Substitutions in an antibody Fv designed against 5-hydroxyisourate hydrolase

The target was 5-hydroxyisourate hydrolase, with the sequence: MISTHILDTNLGKPAAQVEVKLFHAATHELIATAITNQDGRVSDFGIKNLGKGAYQLEFEVAPYFSSQQIKTFFPRVCIQFFIEDTNQHYHIPLLISPFAYSTYRGS

The starting Fv, with its heavy chain (HC) and light chain (LC) each numbered sequentially, was: VH: QVQLQQWGAGLLKPSETLSLTCAVYGGSFKDGDWSWIRQPPGKGLEWIGEITGSGSASYNPSLKSRVTMSVDTSKNQFSLKVSSVTAADTAVYFCARVASTGHAMDVWGKGTTVTVSS VL: QSVLTQPPSASGTPGQRVSISCSGSSSVGDIRYVWWYQQLPGTAPKLLIFINDKRPSGVPDRFSGSKSGTSASLAISGLRSEDEADYYCAALLPLAPQWVFGTGTKVTVL

None of these antibodies was made or assayed; all structures and binding effects were predicted.

The first mutant carried HC D33→S, and the takeaway was that predicted binding deteriorated. In the parent, meaning the best design up to that point, this CDR-H1 aspartate lay against target N37 and formed a hydrogen bond with it. The mutant could not be placed reliably on the target, but serine was perhaps too short to replace a carboxylate as partner to the amide.

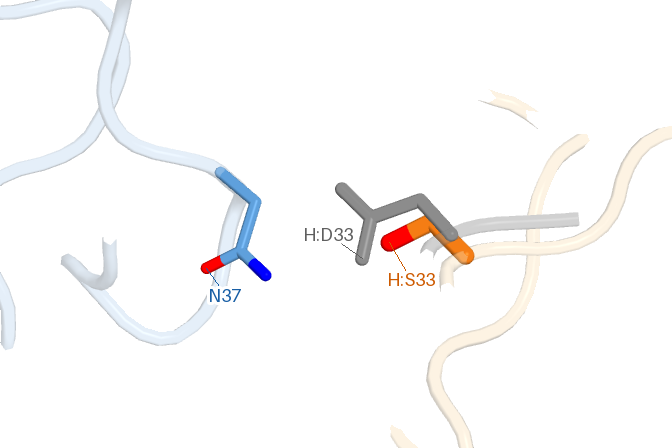
HC D33→S beside target N37, with the old side chain in gray, the new one in orange and the target in blue. Only one of the repeated predictions is pictured each time, with dashes for its possible hydrogen bonds; the discussion ignores those that don't recur across predictions.

HC D33→Q was expected to weaken the complex. No dependable model showed what became of the bond to target N37. Since neutral polar residues both shorter and longer than aspartate had fared worse, its charge, its reach or both probably mattered.

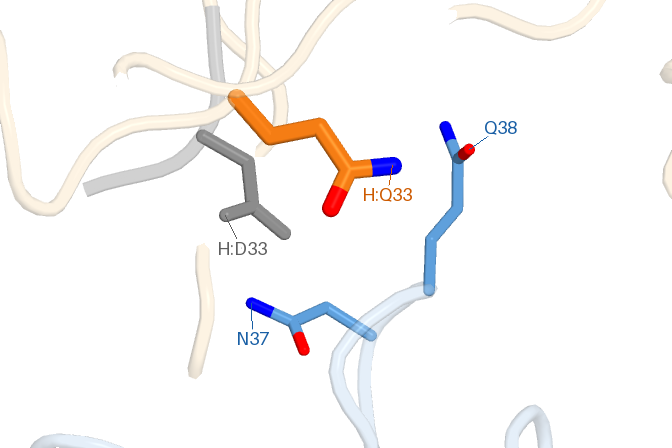
HC D33→Q with target N37 and Q38.

With HC S58→L, computed affinity decreased. The CDR-H2 serine had been hydrogen-bonded to target Q38. The mutant's binding mode was uncertain, although a larger, nonpolar side chain would plausibly be a poorer neighbor for that amide.

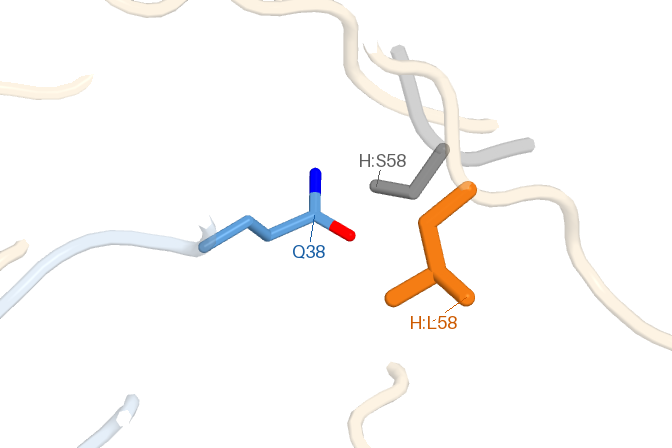
HC S58→L with target Q38.

Bearing HC S100→A, the antibody was predicted to bind less readily. This CDR-H3 serine had formed hydrogen bonds to both the backbone and the side chain of target S43. Alanine differs only in lacking the hydroxyl, which implicated that group even without a trustworthy structure of the mutant complex.

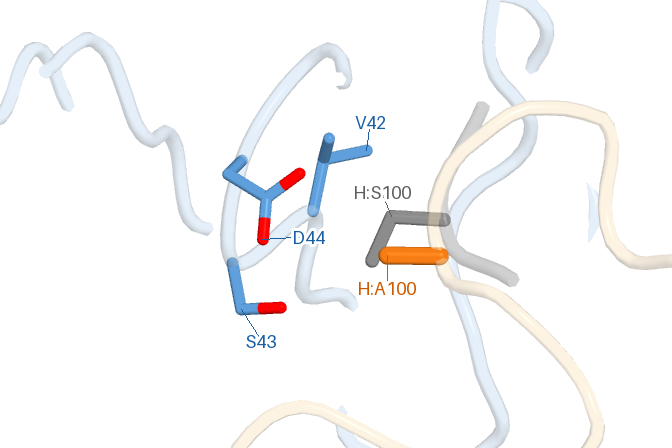
HC S100→A with target V42, S43 and D44.

HC T101→S, in short, likely gave better binding. The CDR-H3 threonine had formed hydrogen bonds to the backbone of target F45 and G46; serine kept the bond to F45, lost the one to G46 and settled against F45. Removing a methyl group may have allowed a fit worth more than the lost bond. This mutant became the parent.

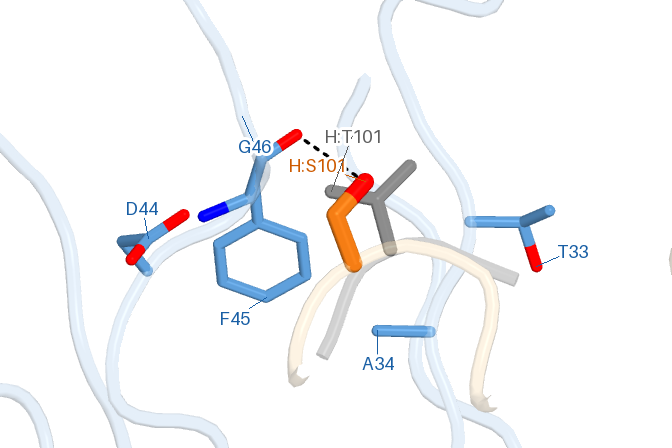
HC T101→S with target T33, A34, D44, F45 and G46.

The verdict on LC Y33→E was a sharp deterioration in predicted binding. The CDR-L1 tyrosine had rested on E19 and I35, both in strands of the target, and formed a hydrogen bond with E19. The mutant yielded no reliable complex. It presumably suffered both from losing the ring and from bringing a negative charge toward the target's glutamate.

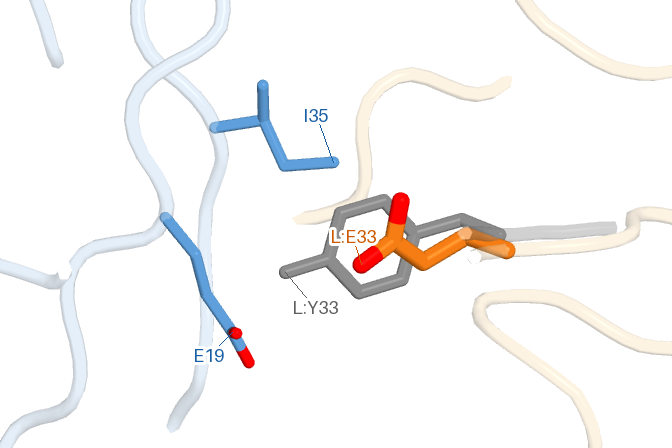
LC Y33→E, overlaid on the parent's pose, with target E19 and I35.

HC S58→E was expected to weaken the complex greatly. The fate of the serine's hydrogen bond to target Q38 could not be determined. As both leucine and glutamate had done worse, size was a possible common cause, perhaps compounded here by repulsion from D39 in the same target loop.

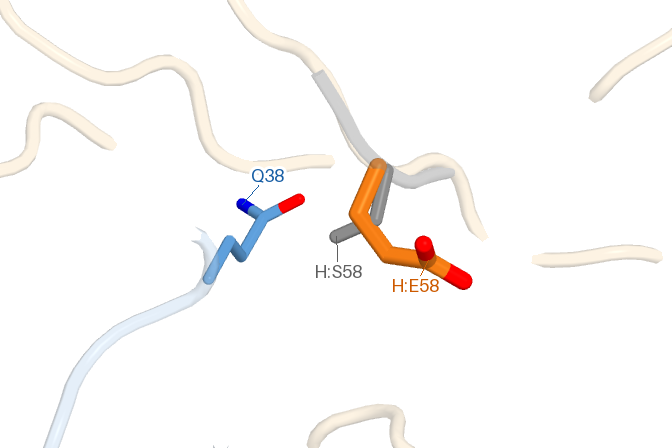
HC S58→E, overlaid on the parent's pose, with target Q38.

The modelled affinity of the HC S101→G mutant increased. The serine's contacts with target F45 gave way to backbone-to-backbone hydrogen bonds with target I35 and D44, while HC H103 lost its bond to the I35 backbone. The progression from threonine through serine to glycine suggested that a smaller, more flexible residue let the CDR-H3 main chain meet the target directly. The glycine was carried forward.

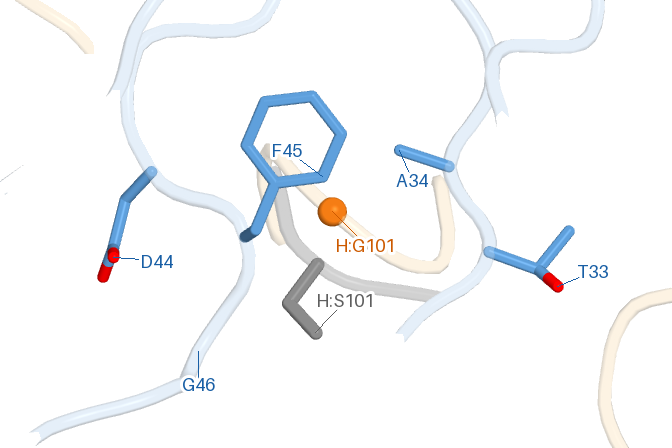
HC S101→G with target T33, A34, D44, F45 and G46.

Given HC H103→W, the antibody was predicted to bind far less readily. The CDR-H3 histidine had lain against target N37. No convincing arrangement emerged for the mutant, whose broad, rigid indole may have been difficult to accommodate there.

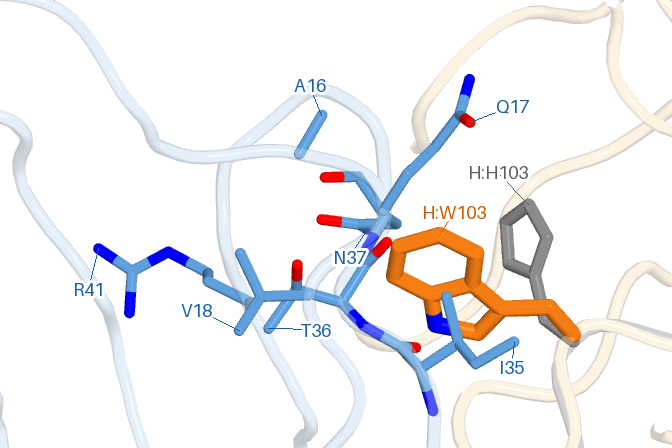
HC H103→W, overlaid on the parent's pose, with target residues including Q17, I35, T36 and N37.

In brief, HC S100→L likely made binding much worse. In the current parent, the serine formed hydrogen bonds to the backbone of target S43 and D44 as well as to the S43 side chain. The mutant's placement was unresolved, but leucine lacked the hydroxyl, as alanine had, and probably also crowded this polar loop.

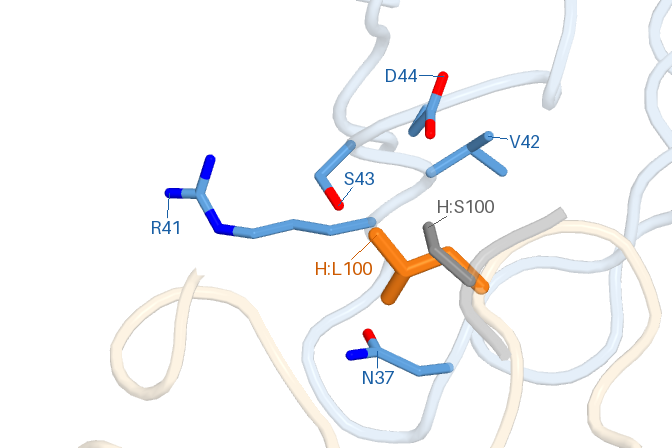
HC S100→L, overlaid on the parent's pose, with target residues including V42, S43 and D44.

The takeaway for HC S100→I was that computed binding deteriorated severely. Isoleucine made nonbonded contact with target V42 and S43, but all of the serine's hydrogen bonds were gone. Hydrophobic packing apparently could not compensate for a small polar group matched to the loop.

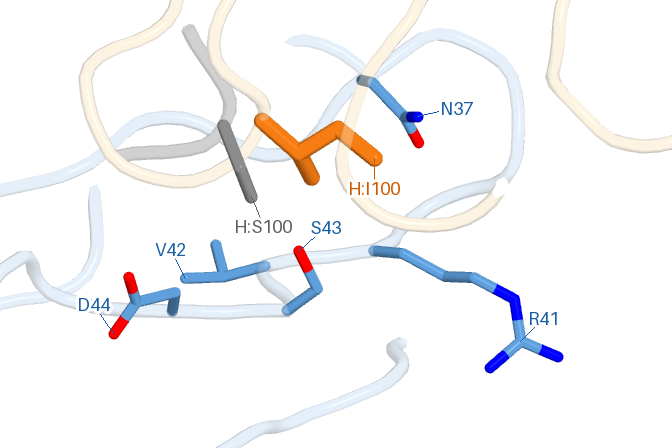
HC S100→I with target N37, R41, V42, S43 and D44.

HC S56→I was expected to leave the complex much weaker. The CDR-H2 serine had been hydrogen-bonded to target D39, whereas isoleucine offered only a bond from its backbone to target Q38. A carboxylate is well served by hydroxyl donors, and replacing one with hydrocarbon probably left D39 less well satisfied.

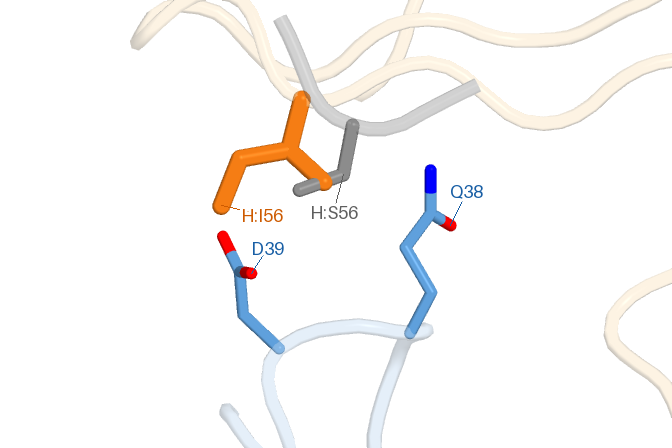
HC S56→I with target Q38 and D39.

For HC H103→R, predicted affinity increased. Histidine had contacted target N37 alone, while arginine lay along both I35 and N37; elsewhere, LC P97 lost contact with target Q38. No salt bridge appeared, so the benefit seemed to come from a long, flexible side chain that could follow the surface in a way tryptophan perhaps could not. This mutant became the parent.

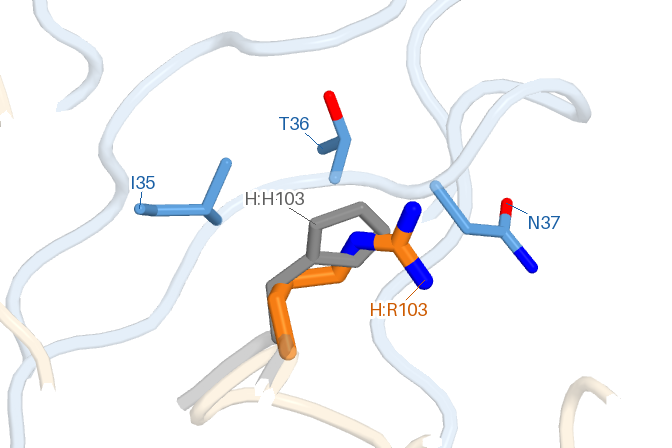
HC H103→R with target I35, T36 and N37.

Carrying LC Y33→F, the antibody bound more readily in the prediction. Phenylalanine gave up the hydrogen bond to target E19 but stayed against E19 and I35, and LC L95 gained a contact with target Q68. The ring thus appeared to be the useful part of the tyrosine, whose hydroxyl may not have repaid the cost of leaving water. The substitution was retained.

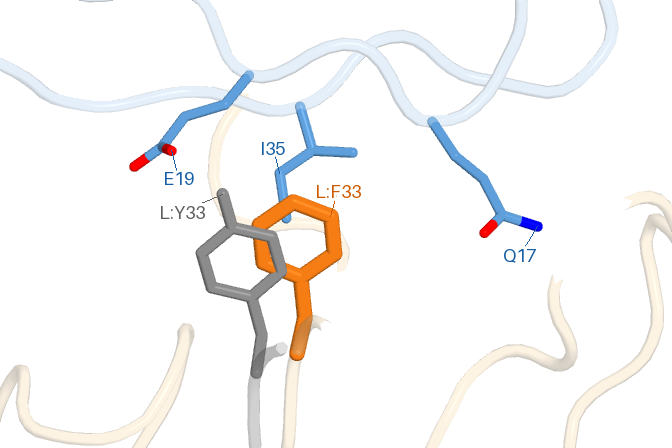
LC Y33→F with target Q17, E19 and I35.

LC F33→M, put briefly, likely gave far worse binding. Methionine kept the contact with target I35 but not that with E19. The hydrogen bonds from HC E50 to target Q38 and from the LC A96 backbone to target Q17 also disappeared, as did the contact of LC L95 with target Q68, although the HC S56 backbone gained a bond to target Q38. Such dispersed changes suggested that the flat ring helped to seat both chains.

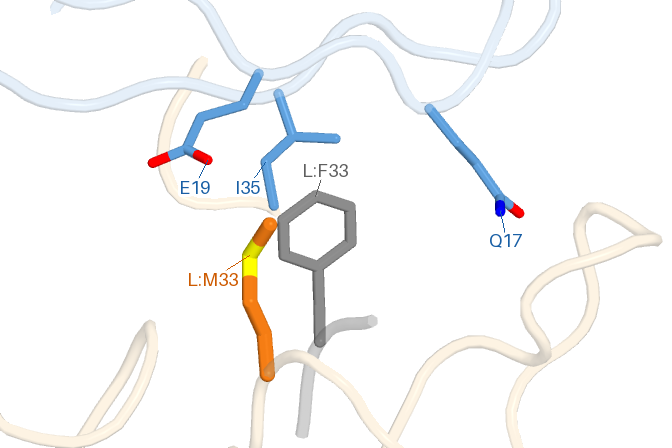
LC F33→M with target Q17, E19 and I35.

The conclusion for LC L95→M was that predicted binding held about steady. The CDR-L3 leucine had touched S67 and Q68 in a target helix, and methionine touched only S67. Either nonpolar side chain seemed adequate, and the parent kept its leucine.

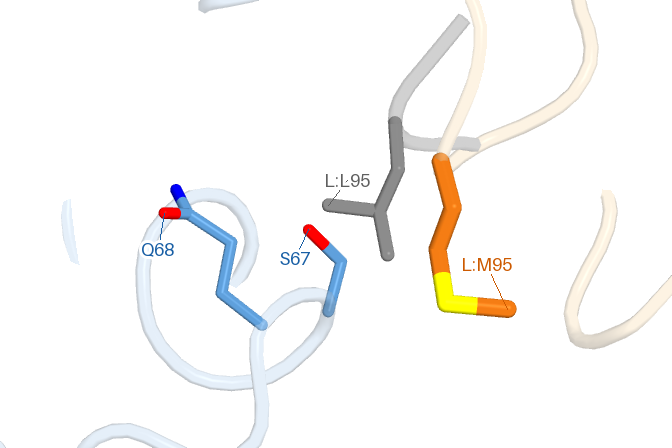
LC L95→M with target S67 and Q68.

HC R103→G was expected to weaken the complex substantially. Where arginine had covered target I35 and N37, glycine merely grazed I35. Although glycine had been favored at HC 101, this position appeared to need a side chain that reached the target's strand.

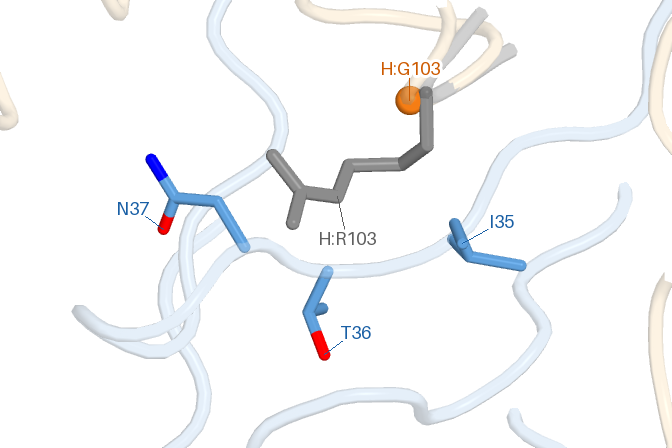
HC R103→G with target I35, T36 and N37.

The computed affinity of the LC L93→I mutant was essentially maintained. Both residues formed a hydrogen bond to target Q17 through the CDR-L3 backbone, which probably explained why exchanging the side chain mattered so little. The parent was unchanged.

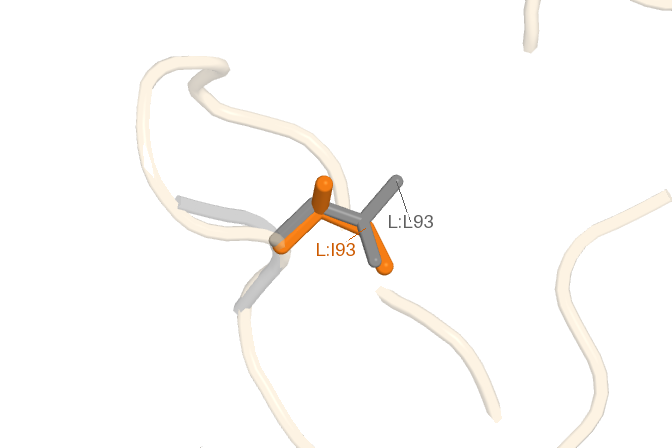
LC L93→I, with no target residue near enough to be drawn.

The best design of the series combined HC T101→G + HC H103→R + LC Y33→F, the glycine having been reached by way of serine, and was predicted to bind far better than the starting Fv. Its sequence was: VH: QVQLQQWGAGLLKPSETLSLTCAVYGGSFKDGDWSWIRQPPGKGLEWIGEITGSGSASYNPSLKSRVTMSVDTSKNQFSLKVSSVTAADTAVYFCARVASGGRAMDVWGKGTTVTVSS VL: QSVLTQPPSASGTPGQRVSISCSGSSSVGDIRFVWWYQQLPGTAPKLLIFINDKRPSGVPDRFSGSKSGTSASLAISGLRSEDEADYYCAALLPLAPQWVFGTGTKVTVL

In its confidently modelled interface, the HC supplied most of the hydrogen bonds, chiefly to N37 and the target loop residues Q38, D39, S43 and D44. The LC covered the target's strands at Q17, E19, T33 and I35 and extended to the helical residues P63, S67 and Q68.

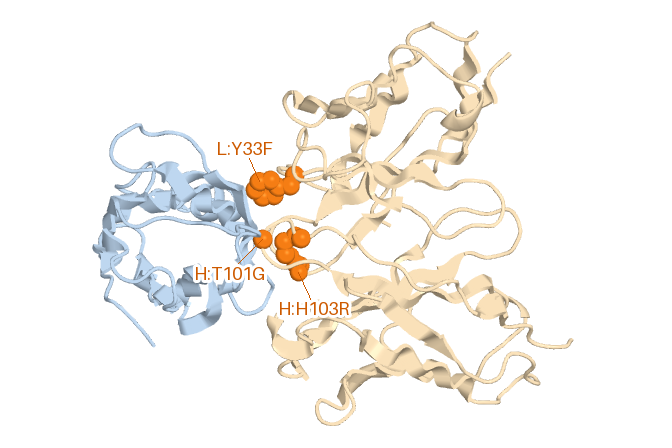
The whole final complex, with the target in pale blue, the antibody in pale orange and the side chains that differ from the start as orange spheres.

Taken together, the predictions favored short polar side chains opposite the target's polar residues: aspartate at HC 33 for N37, serine at HC 56 for D39, and serine at HC 100 for S43 and D44. HC T52 and S54 also bonded to target D39 but were never varied. Serine was preferred at HC 58 too, although its bond to target Q38 was absent from the final model.

Around target I35, the predictions favored close fit: glycine at HC 101 for a backbone hydrogen bond, a long, flexible arginine at HC 103, and an aromatic ring at LC 33, preferably phenylalanine, with LC W35 and I51 completing the packing. LC 93 and 95 each tolerated a conservative exchange. The predictions disfavored nonpolar replacements at HC 56, 58 and 100, serine or glutamine at HC 33, glutamate at HC 58, tryptophan or glycine at HC 103, and loss of the ring at LC 33.